Fitting an antibody Fv to a charged face of a MarR regulator

The site on this target, a MarR family transcriptional regulator from Brochothrix, mixes long charged side chains with small hydrophobic patches and exposed backbone. Water already serves the polar groups well, so a binder that covers them has to repay the cost of stripping it away, while also matching a surface made of strands, loops and parts of helices.

The target sequence is: MTLDQQLCFTVHKLARQFDQLYRPILTKHAITYPQYLVLLVLWKNDRLTVTEIGNQLKLDSGTLSPMLKRMEKSELIVRKRALTDERRVVIALSDTGRALEEALKNDVADCFAAFKLPVTKESEILIKLNELSKLLNEGSLKNE

The starting antibody Fv is: VH: EVQLVESGGGLVQPGGSLRLSCAASGYTIKKHFMHWVRQAPGKGLEWIGEIYSRADFTNYADSVKGRFTISADTSKNTAYLQMNSLRAEDTAVYYCARDSPGSAFDYWGQGTLVTVSS VL: DIQMTQSPSSLSASVGDRVTITCRASQSVRRYLHWYQQKPGKAPKLLIKYASKLESGVPSRFSGSRSGTDFTLTISSLQPEDFATYYCQQSNSYPYTFGQGTKVEIK

Here is the predicted structure of the unmutated complex.
């Protein structure tokens, strides 16, 4: 197995491990992992267009719009549509969606505290993962 | 410390024009929806429109659509209400108000009176 | 447009009284209903958002509730500073609409 194939397999395995780790936390709050990712985006910068959310999550509007509709039905978000330009839809957190930030971040922090990972090791891992992400993004731009 | 201050109200003839200003301080208008709400003397409240300048987003009530235009100058942290083809029924105190999550209006200006009379 | 119908239009009450104001939406607004207090010559002040959530700095004698399309603002023990006009406002659908107001006066 080449180094590239080992990296791909390792990243995929880590993504599945994080999904499994988050499942009991997210089920407690009746949200799915993709919905949690939307909330992470909005908690950082609220009041974004559907396109802006999609760009950050690497999702097209066909995938994102049905998920946002379900999140609106659950009162996690509010969708504002411009009457003069129906393409303009702004997504904002509801009061419920805003309130989940603290509860979910606390639950996640509690989960990660159990791993007893030293701060220096955590930082080193994060730096290396961000370096890999940057390399992959630049390679993707060249192949496009 | 959030403050909204309206200005530019006054007496205008029917068919005339007037521009109101809403100067904001204590927050950045580019990051929030802002609304205009009016109140005719002795009457209730009427929502007339909103702006979210980050997304070039405006909406208007039918009663003012086509006659009123909401704009913003983010460098001055100020929103504007351009009122054209004014009618007697546009006589009101005009408020600007800040949107909070779910479009409750948490901060209001003091209001500016517009009187449309010959 | 969603019509918001308040009742009563006005009421007279004494300090210490329990006051109840209702607001009916012409169709579902879910919980996107908010209550405001307005004193003469002043801008409205947000009291309650999302039907029942008290805004910061608002006294606990104010409360809100929802039953379907019917919403209630309650003042458990009226104080002198509570004599004002109260408005409900929906933000579920454009255009956003207000009730016609309820004036609470000294008896």
């Amino acid at each position: 197995m080449t180094l590239d194939q080992q990296l791909c397999f390792t990243v995929h395995k880590l993504a599945r491990q994080f999904d499994q780790l988050y499942r009991p936390i997210l089920t407690k709050h009746a949200i799915t992992y993709p919905q949690y990712l939307v909330l992470l985006v909005l908690w950082k910068n609220d009041r974004l267009t559907v396109t802006e959310i999609g760009n950050q999550l690497k999702l097209d509007s066909g995938t994102l719009s049905p998920m946002l509709k379900r999140m609106e039905k659950s009162e996690l978000i509010v969708r504002k549509r411009a009457l003069t330009d129906e393409r303009r839809v702004v997504i904002a957190l509801s009061d419920t969606g805003r309130a989940l930030e603290e509860a979910l971040k606390n639950d996640v922090a509690d989960c990660f505290a159990a791993f007893k990972l030293p701060v220096t090791k955590e930082s080193e891992i994060l730096i290396k993962l961000n370096e890999l992400s940057k390399l992959l993004n630049e390679g993707s731009l060249k192949n496009e | 410390e959030v403050q909204l201050v309206e200005s530019g109200g006054g007496l205008v003839q029917p068919g005339g024009s007037l521009r109101l200003s809403c100067a904001a301080s204590g927050y950045t208008i580019k990051k929030h929806f802002m609304h205009w709400v009016r109140q005719a003397p002795g009457k209730g409240l009427e929502w007339i429109g909103e702006i979210y300048s980050r997304a070039d987003f405006t909406n208007y009530a039918d009663s003012v659509k086509g006659r009123f235009t909401i704009s913003a100058d983010t460098s001055k942290n100020t929103a504007y209400l351009q009122m054209n083809s004014l009618r007697a029924e546009d006589t009101a105190v005009y408020y600007c108000a800040r949107d909070s999550p779910g479009s409750a209006f948490d901060y209001w200006g003091q209001g500016t009176l517009v009187t449309v009379s010959s | 447009d969603i019509q918001m119908t308040q009742s009563p239009s006005s009421l007279s009450a004494s300090v210490g009284d329990r006051v109840t104001i209702t607001c009916r939406a012409s169709q579902s607004v879910r919980r996107y209903l908010h209550w405001y207090q307005q004193k003469p010559g002043k801008a409205p002040k947000l009291l309650i958002k999302y039907a029942s959530k008290l805004e910061s700095g608002v006294p606990s004698r104010f409360s809100g509730s929802r039953s379907g399309t019917d919403f209630t603002l309650t003042i458990s023990s009226l104080q002198p500073e509570d004599f004002a006009t109260y408005y409900c406002q929906q933000s579920n659908s454009y255009p956003y609409t207000f009730g016609q107001g309820t004036k609470v006066e000294i008896k």

All the structures and binding effects here come from computation, and none from measurement. Antibody residues carry H: or L: for the heavy or light chain and are numbered sequentially along each chain, while residues without a prefix belong to the target. Each round mutates the baseline, meaning the best design so far.

In the starting model, the heavy chain covers Arg47, Val90 and the stretch from Lys80 to Leu83. The light chain reaches Val78 and the acidic residues Glu72, Glu75 and Asp95.

Round 1 tries H:F33P in CDR-H1, and the variant is far less likely to bind, by the model. H:Phe33 lies against Arg47, Lys80 and Val90, where a ring can cover both the valine and the hydrocarbon stems of the basic residues. With proline, the model cannot place the antibody reliably. Loss of that cover is a likely cause, and proline may also distort the loop.

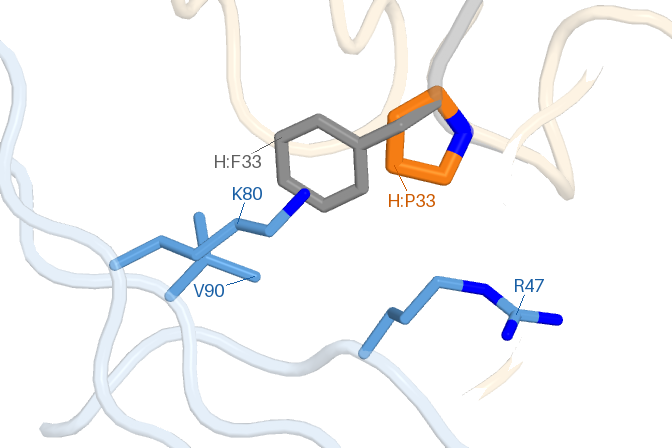
H:F33P is overlaid on the baseline pose beside Arg47, Lys80 and Val90, with the old side chain gray, the new one orange and target residues blue. Throughout, dashed lines are the polar contacts of just the one model drawn; the text follows the consensus of the predictions, so the two can differ.

Round 2 makes H:N59A in CDR-H2, which comes out far behind in the prediction. The asparagine hydrogen bonds to the backbone of Arg81 and Leu83 and rests against Ala82 and Leu83. The variant yields no trustworthy complex, presumably because a methyl group is too short to reproduce that fit.

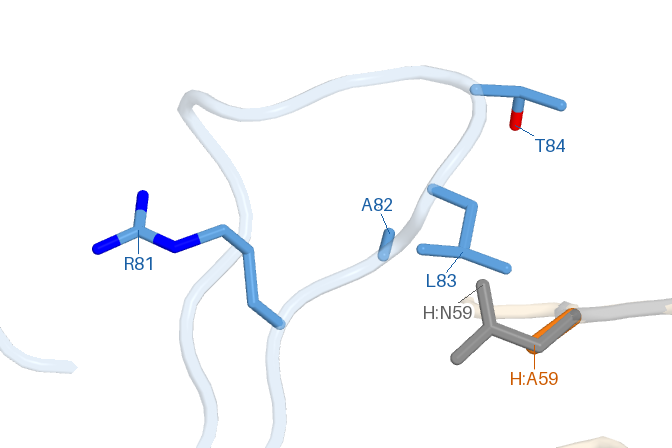
H:N59A is overlaid on the baseline pose near Arg81, Ala82 and Leu83.

In round 3, H:F57Q in CDR-H2 leaves predicted binding about the same, so the baseline stays. The ring spans Lys80, Arg81, Ala82, Arg88 and Val90, whereas glutamine lies against Arg88 and hydrogen bonds to its backbone. The antibody shifts, costing H:Phe33 its contact with Arg47 and H:Asn59 its backbone hydrogen bonds. In return, L:Tyr32 bonds to Glu72, L:Tyr96 bonds to Lys80 and L:Tyr50 meets Val78. The gains and losses appear to cancel.

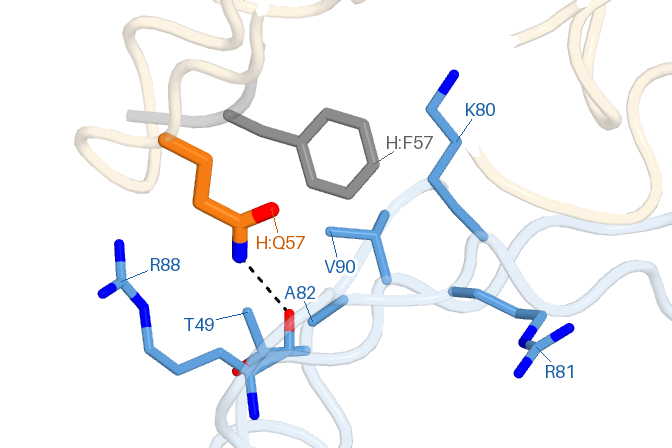
H:F57Q is shown with Lys80, Arg81, Ala82, Arg88 and Val90.

Round 4 pairs H:S103Q in CDR-H3 with L:R31S in CDR-L1, and the result is expected to be a stronger binder. Glutamine keeps the serine's hydrogen bond to Lys80 and is long enough to pack against the lysine too. L:Ser31 only grazes Glu75, giving up the arginine's salt bridge there and its hydrogen bond to Thr96. Elsewhere, H:Asp99 moves its salt bridge from Lys80 to Arg47, H:Pro101 settles against Asp95 and Arg98, and L:Tyr50 loses its bond to the Asp95 backbone. The added packing may outweigh the lost polar contacts, but neither mutation can be credited alone. Both enter the baseline.

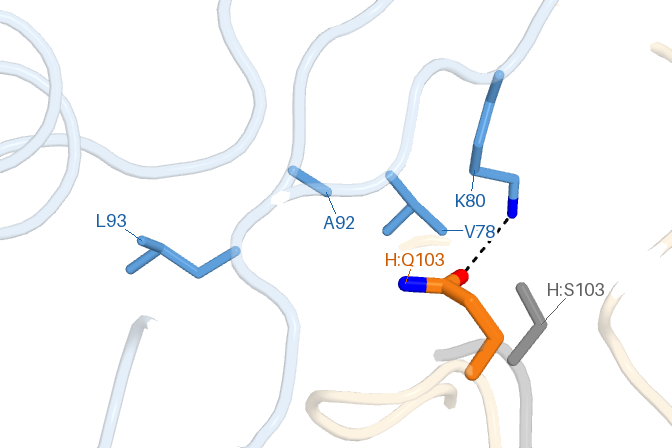
H:S103Q is shown with Val78, Lys80, Ala92 and Leu93.

Round 5 combines H:K30N in CDR-H1 with H:P101S in CDR-H3 and comes out level in the prediction. Neither residue at H:30 has a lasting contact with the target. Serine at H:101 merely brushes the area around Asp95 and Arg98 where proline sits, while H:Asp99 returns from Arg47 to Lys80 and H:Gln103 loses its hydrogen bond to Lys80. CDR-H3 seems to have alternative arrangements of similar worth. Neither mutation is kept.

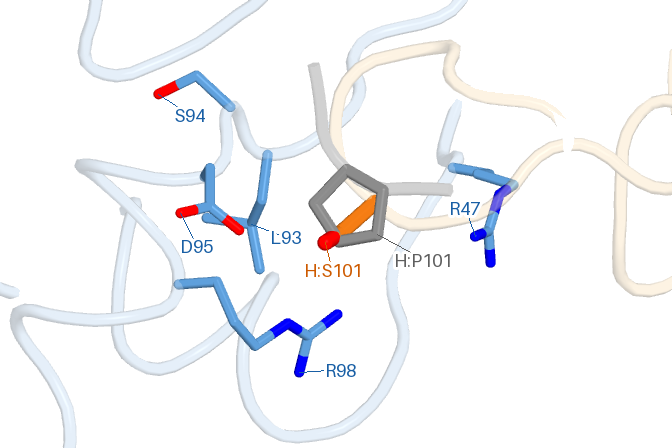
H:P101S is shown with Arg47, Leu93, Asp95 and Arg98.

With H:N59T in round 6, the model expects a much weaker binder. No dependable complex emerges to replace the asparagine's contacts along Arg81 to Leu83. Threonine is polar, but it is shorter and branches close to the backbone. Since alanine also fares badly, yet round 3 loses the hydrogen bonds at no net cost, asparagine's reach and shape probably matter along with its bonding.

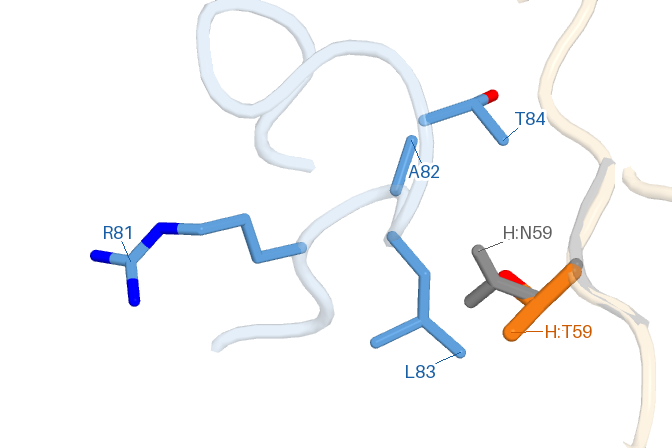
H:N59T is overlaid on the baseline pose near Arg81, Ala82 and Leu83.

Round 7 introduces L:Y94L in CDR-L3, and the design falls far behind in the prediction. In the baseline the tyrosine makes only glancing contact with Lys80, Arg81 and Leu83, yet leucine leaves the binding mode uncertain. Those contacts do not explain so large a loss, though the ring might help support the neighbouring loops.

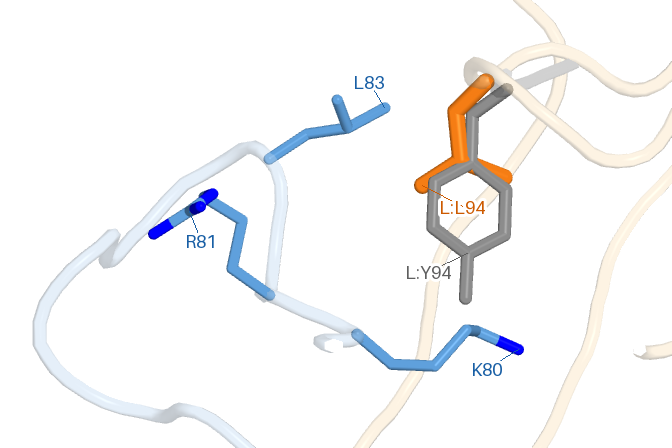
L:Y94L is shown with Lys80, Arg81 and Leu83.

Round 8 joins H:Y52D in CDR-H2 to the framework mutation L:K49Y, making binding far less likely, by the model. H:Tyr52 covers Arg47 and Val90 and hydrogen bonds to the Arg47 backbone, while L:Lys49 forms a salt bridge with Asp95. The double mutant cannot be placed with confidence. Putting a carboxylate beside a valine could be costly, as could removing the charge opposite Asp95, and this round cannot separate the two.

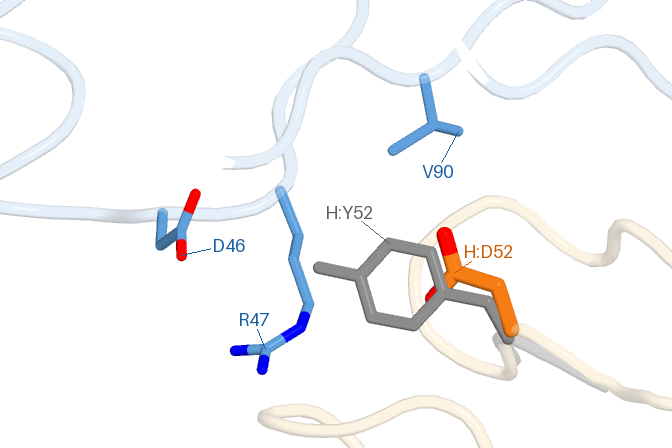
H:Y52D is overlaid on the baseline pose near Asp46, Arg47 and Val90.

Round 9 tests H:F33R, which is expected to be a far weaker binder. The model finds no convincing complex. Arginine would bring a positive charge to the ring's place between Arg47 and Lys80, where repulsion is likely. Taken with proline, it suggests that this spot needs a broad, uncharged side chain.

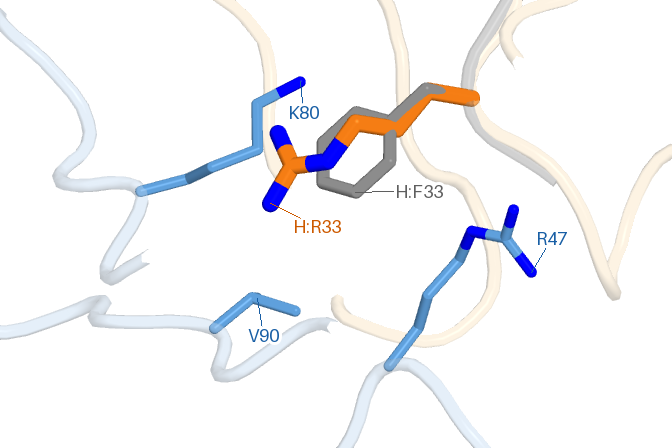
H:F33R is overlaid on the baseline pose beside Arg47, Lys80 and Val90.

In round 10, H:D56W in CDR-H2 comes out behind in the prediction and is dropped. The aspartate is only marginally in contact with Arg88. Tryptophan hydrogen bonds to that residue through its own backbone, but the indole gains no packing. The mutation may trade a useful negative charge near an arginine for a large ring with nothing to cover.

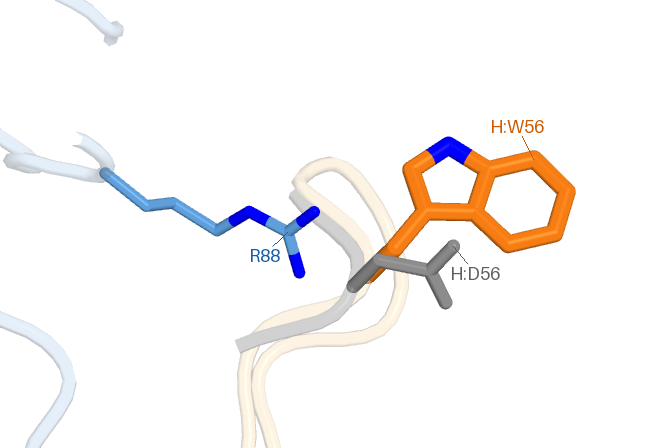
H:D56W is shown with Arg88.

Round 11 makes H:Y52L, and this design is more likely to bind, by the model. Leucine keeps the packing against Arg47 and Val90 but cannot hydrogen bond to the Arg47 backbone, a role that H:Arg54 takes up. L:Tyr50 also regains its bond to the Asp95 backbone, while H:Pro101 lifts away from Asp95 and Arg98. Position H:52 appears mainly to need nonpolar contact, with a neighbour able to satisfy the target backbone. Leucine joins the baseline.

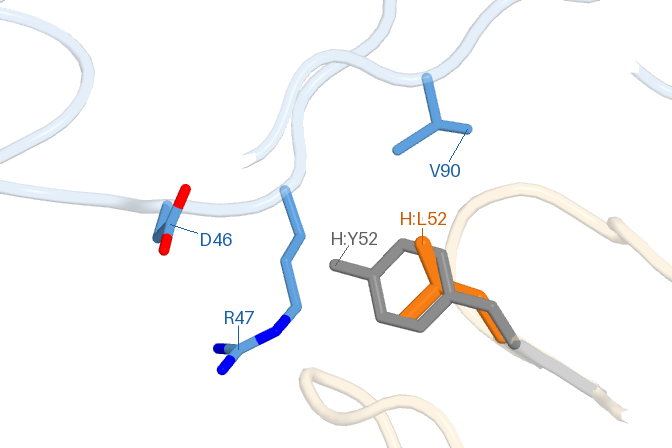
H:Y52L is shown with Asp46, Arg47 and Val90.

Round 12 brings H:A55I in CDR-H2, which comes out ahead in the prediction and is carried forward. Both residues hydrogen bond to Arg88 through their backbone, and the only other difference is that L:Tyr50 again loses its bond to Asp95. The contacts leave the gain unexplained, although a branched side chain might steady the loop.

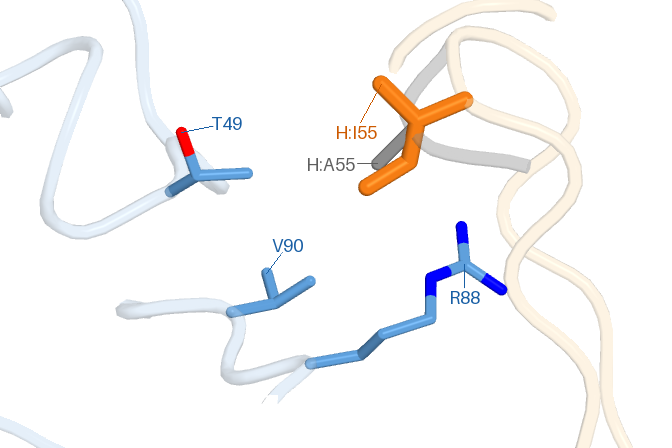
H:A55I is shown with Thr49, Arg88 and Val90.

For H:R54N in round 13, also in CDR-H2, the prediction is a much weaker binder. The arginine both bonds to the Arg47 backbone and forms a salt bridge with Glu52, and without it the model settles on no reliable pose. Asparagine is neutral and much shorter, so it probably cannot link those parts of the target.

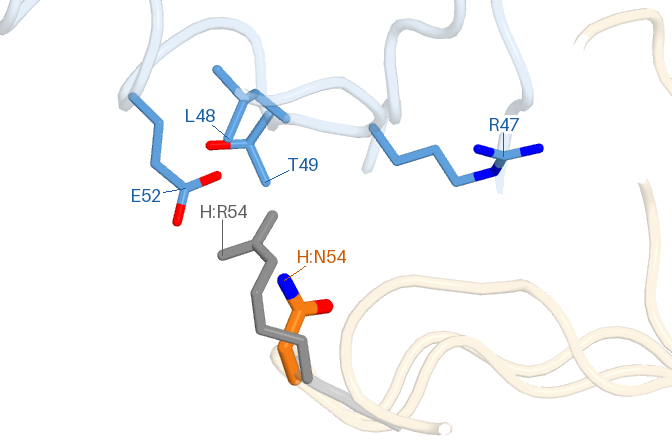
H:R54N is shown with Arg47, Leu48, Thr49 and Glu52.

Round 14 tries H:Q103T, which is about as likely to bind as the baseline, by the model. Glutamine at this stage touches Val78 and hydrogen bonds to Lys80, while threonine both bonds to Lys80 and lies against it. L:Tyr96 loses a hydrogen bond to Lys80, and L:Tyr50 recovers its bond to the Asp95 backbone. Either neutral polar side chain seems to serve, and glutamine stays.

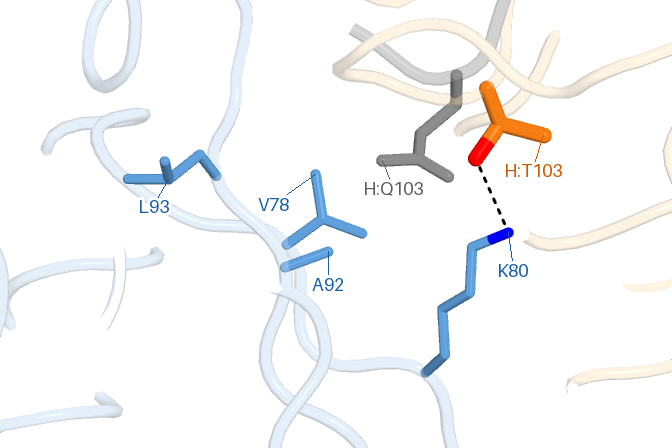
H:Q103T is shown with Val78, Lys80, Ala92 and Leu93.

Round 15 is the reversion H:L52Y, and it is expected to bind more weakly. Tyrosine covers Arg47 and Val90 as leucine does and restores its hydrogen bond to the Arg47 backbone, but H:Phe57 loses contact with Arg88. The larger ring may fit the loop less well, and the extra bond evidently does not compensate. This agrees with round 11, and leucine remains.

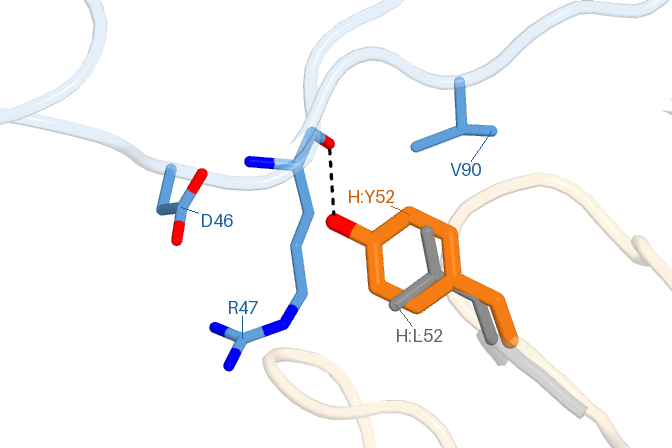
H:L52Y is shown with Asp46, Arg47 and Val90.

In round 16, L:Y50P in CDR-L2 comes out ahead in the prediction and becomes the baseline. The tyrosine hydrogen bonds to Glu75 and rests on Ser94 and Asp95, whereas proline keeps only the Asp95 contact. The gains are on the heavy chain: H:His32 hydrogen bonds to Arg47, H:Asp99 packs against Arg47, and H:Gly102 pairs backbone to backbone with Leu93, although H:Gln103 leaves Val78. Removing the bulky ring may let the heavy chain loops seat more closely.

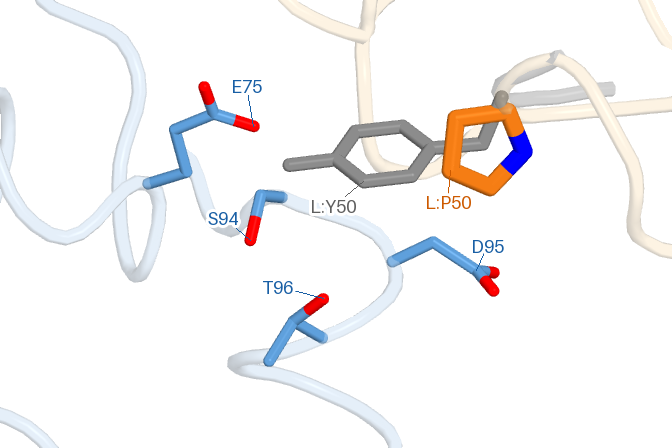
L:Y50P is shown with Glu75, Ser94, Asp95 and Thr96.

The best design overall carries H:Y52L, H:A55I, H:S103Q, L:R31S and L:Y50P. By the model it is far more likely to bind than the starting Fv, and its interface is predicted with confidence.

Its sequence is: VH: EVQLVESGGGLVQPGGSLRLSCAASGYTIKKHFMHWVRQAPGKGLEWIGEILSRIDFTNYADSVKGRFTISADTSKNTAYLQMNSLRAEDTAVYYCARDSPGQAFDYWGQGTLVTVSS VL: DIQMTQSPSSLSASVGDRVTITCRASQSVRSYLHWYQQKPGKAPKLLIKPASKLESGVPSRFSGSRSGTDFTLTISSLQPEDFATYYCQQSNSYPYTFGQGTKVEIK

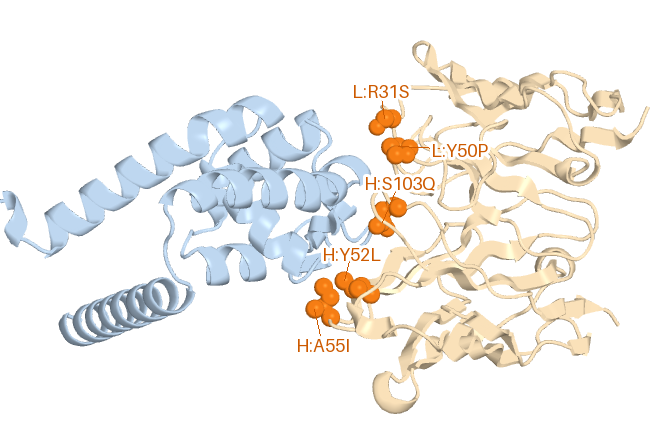
The final complex is shown with the target pale blue, the binder pale orange and the side chains that differ from the start as orange spheres.

The predictions favor a binder that covers the patch around Arg47, Lys80 and Val90 with uncharged, hydrophobic side chains: an aromatic ring at H:33, and leucine in preference to tyrosine at H:52. Around that patch they favor a long cation at H:54 to reach Glu52 and the Arg47 backbone, asparagine at H:59 along Arg81 to Leu83, and tyrosine at L:94, which in the final model bonds to Lys80 and rests on Leu83. Glutamine or threonine suits H:103 beside Lys80. Isoleucine at H:55 and proline at L:50 help, apparently indirectly, and H:57 tolerates glutamine in the starting design. The final model also pairs H:Glu50 with Lys80, H:Asp99 with Arg47, and L:Lys49 and L:Lys53 with Asp95, though no round isolates these salt bridges.

The predictions argue against proline or a positive charge at H:33, shorter side chains at H:54 and H:59, leucine at L:94, tryptophan at H:56, and aspartate at H:52 together with tyrosine at L:49. On this target they tend to reward a close fit across the loops more than an additional hydrogen bond.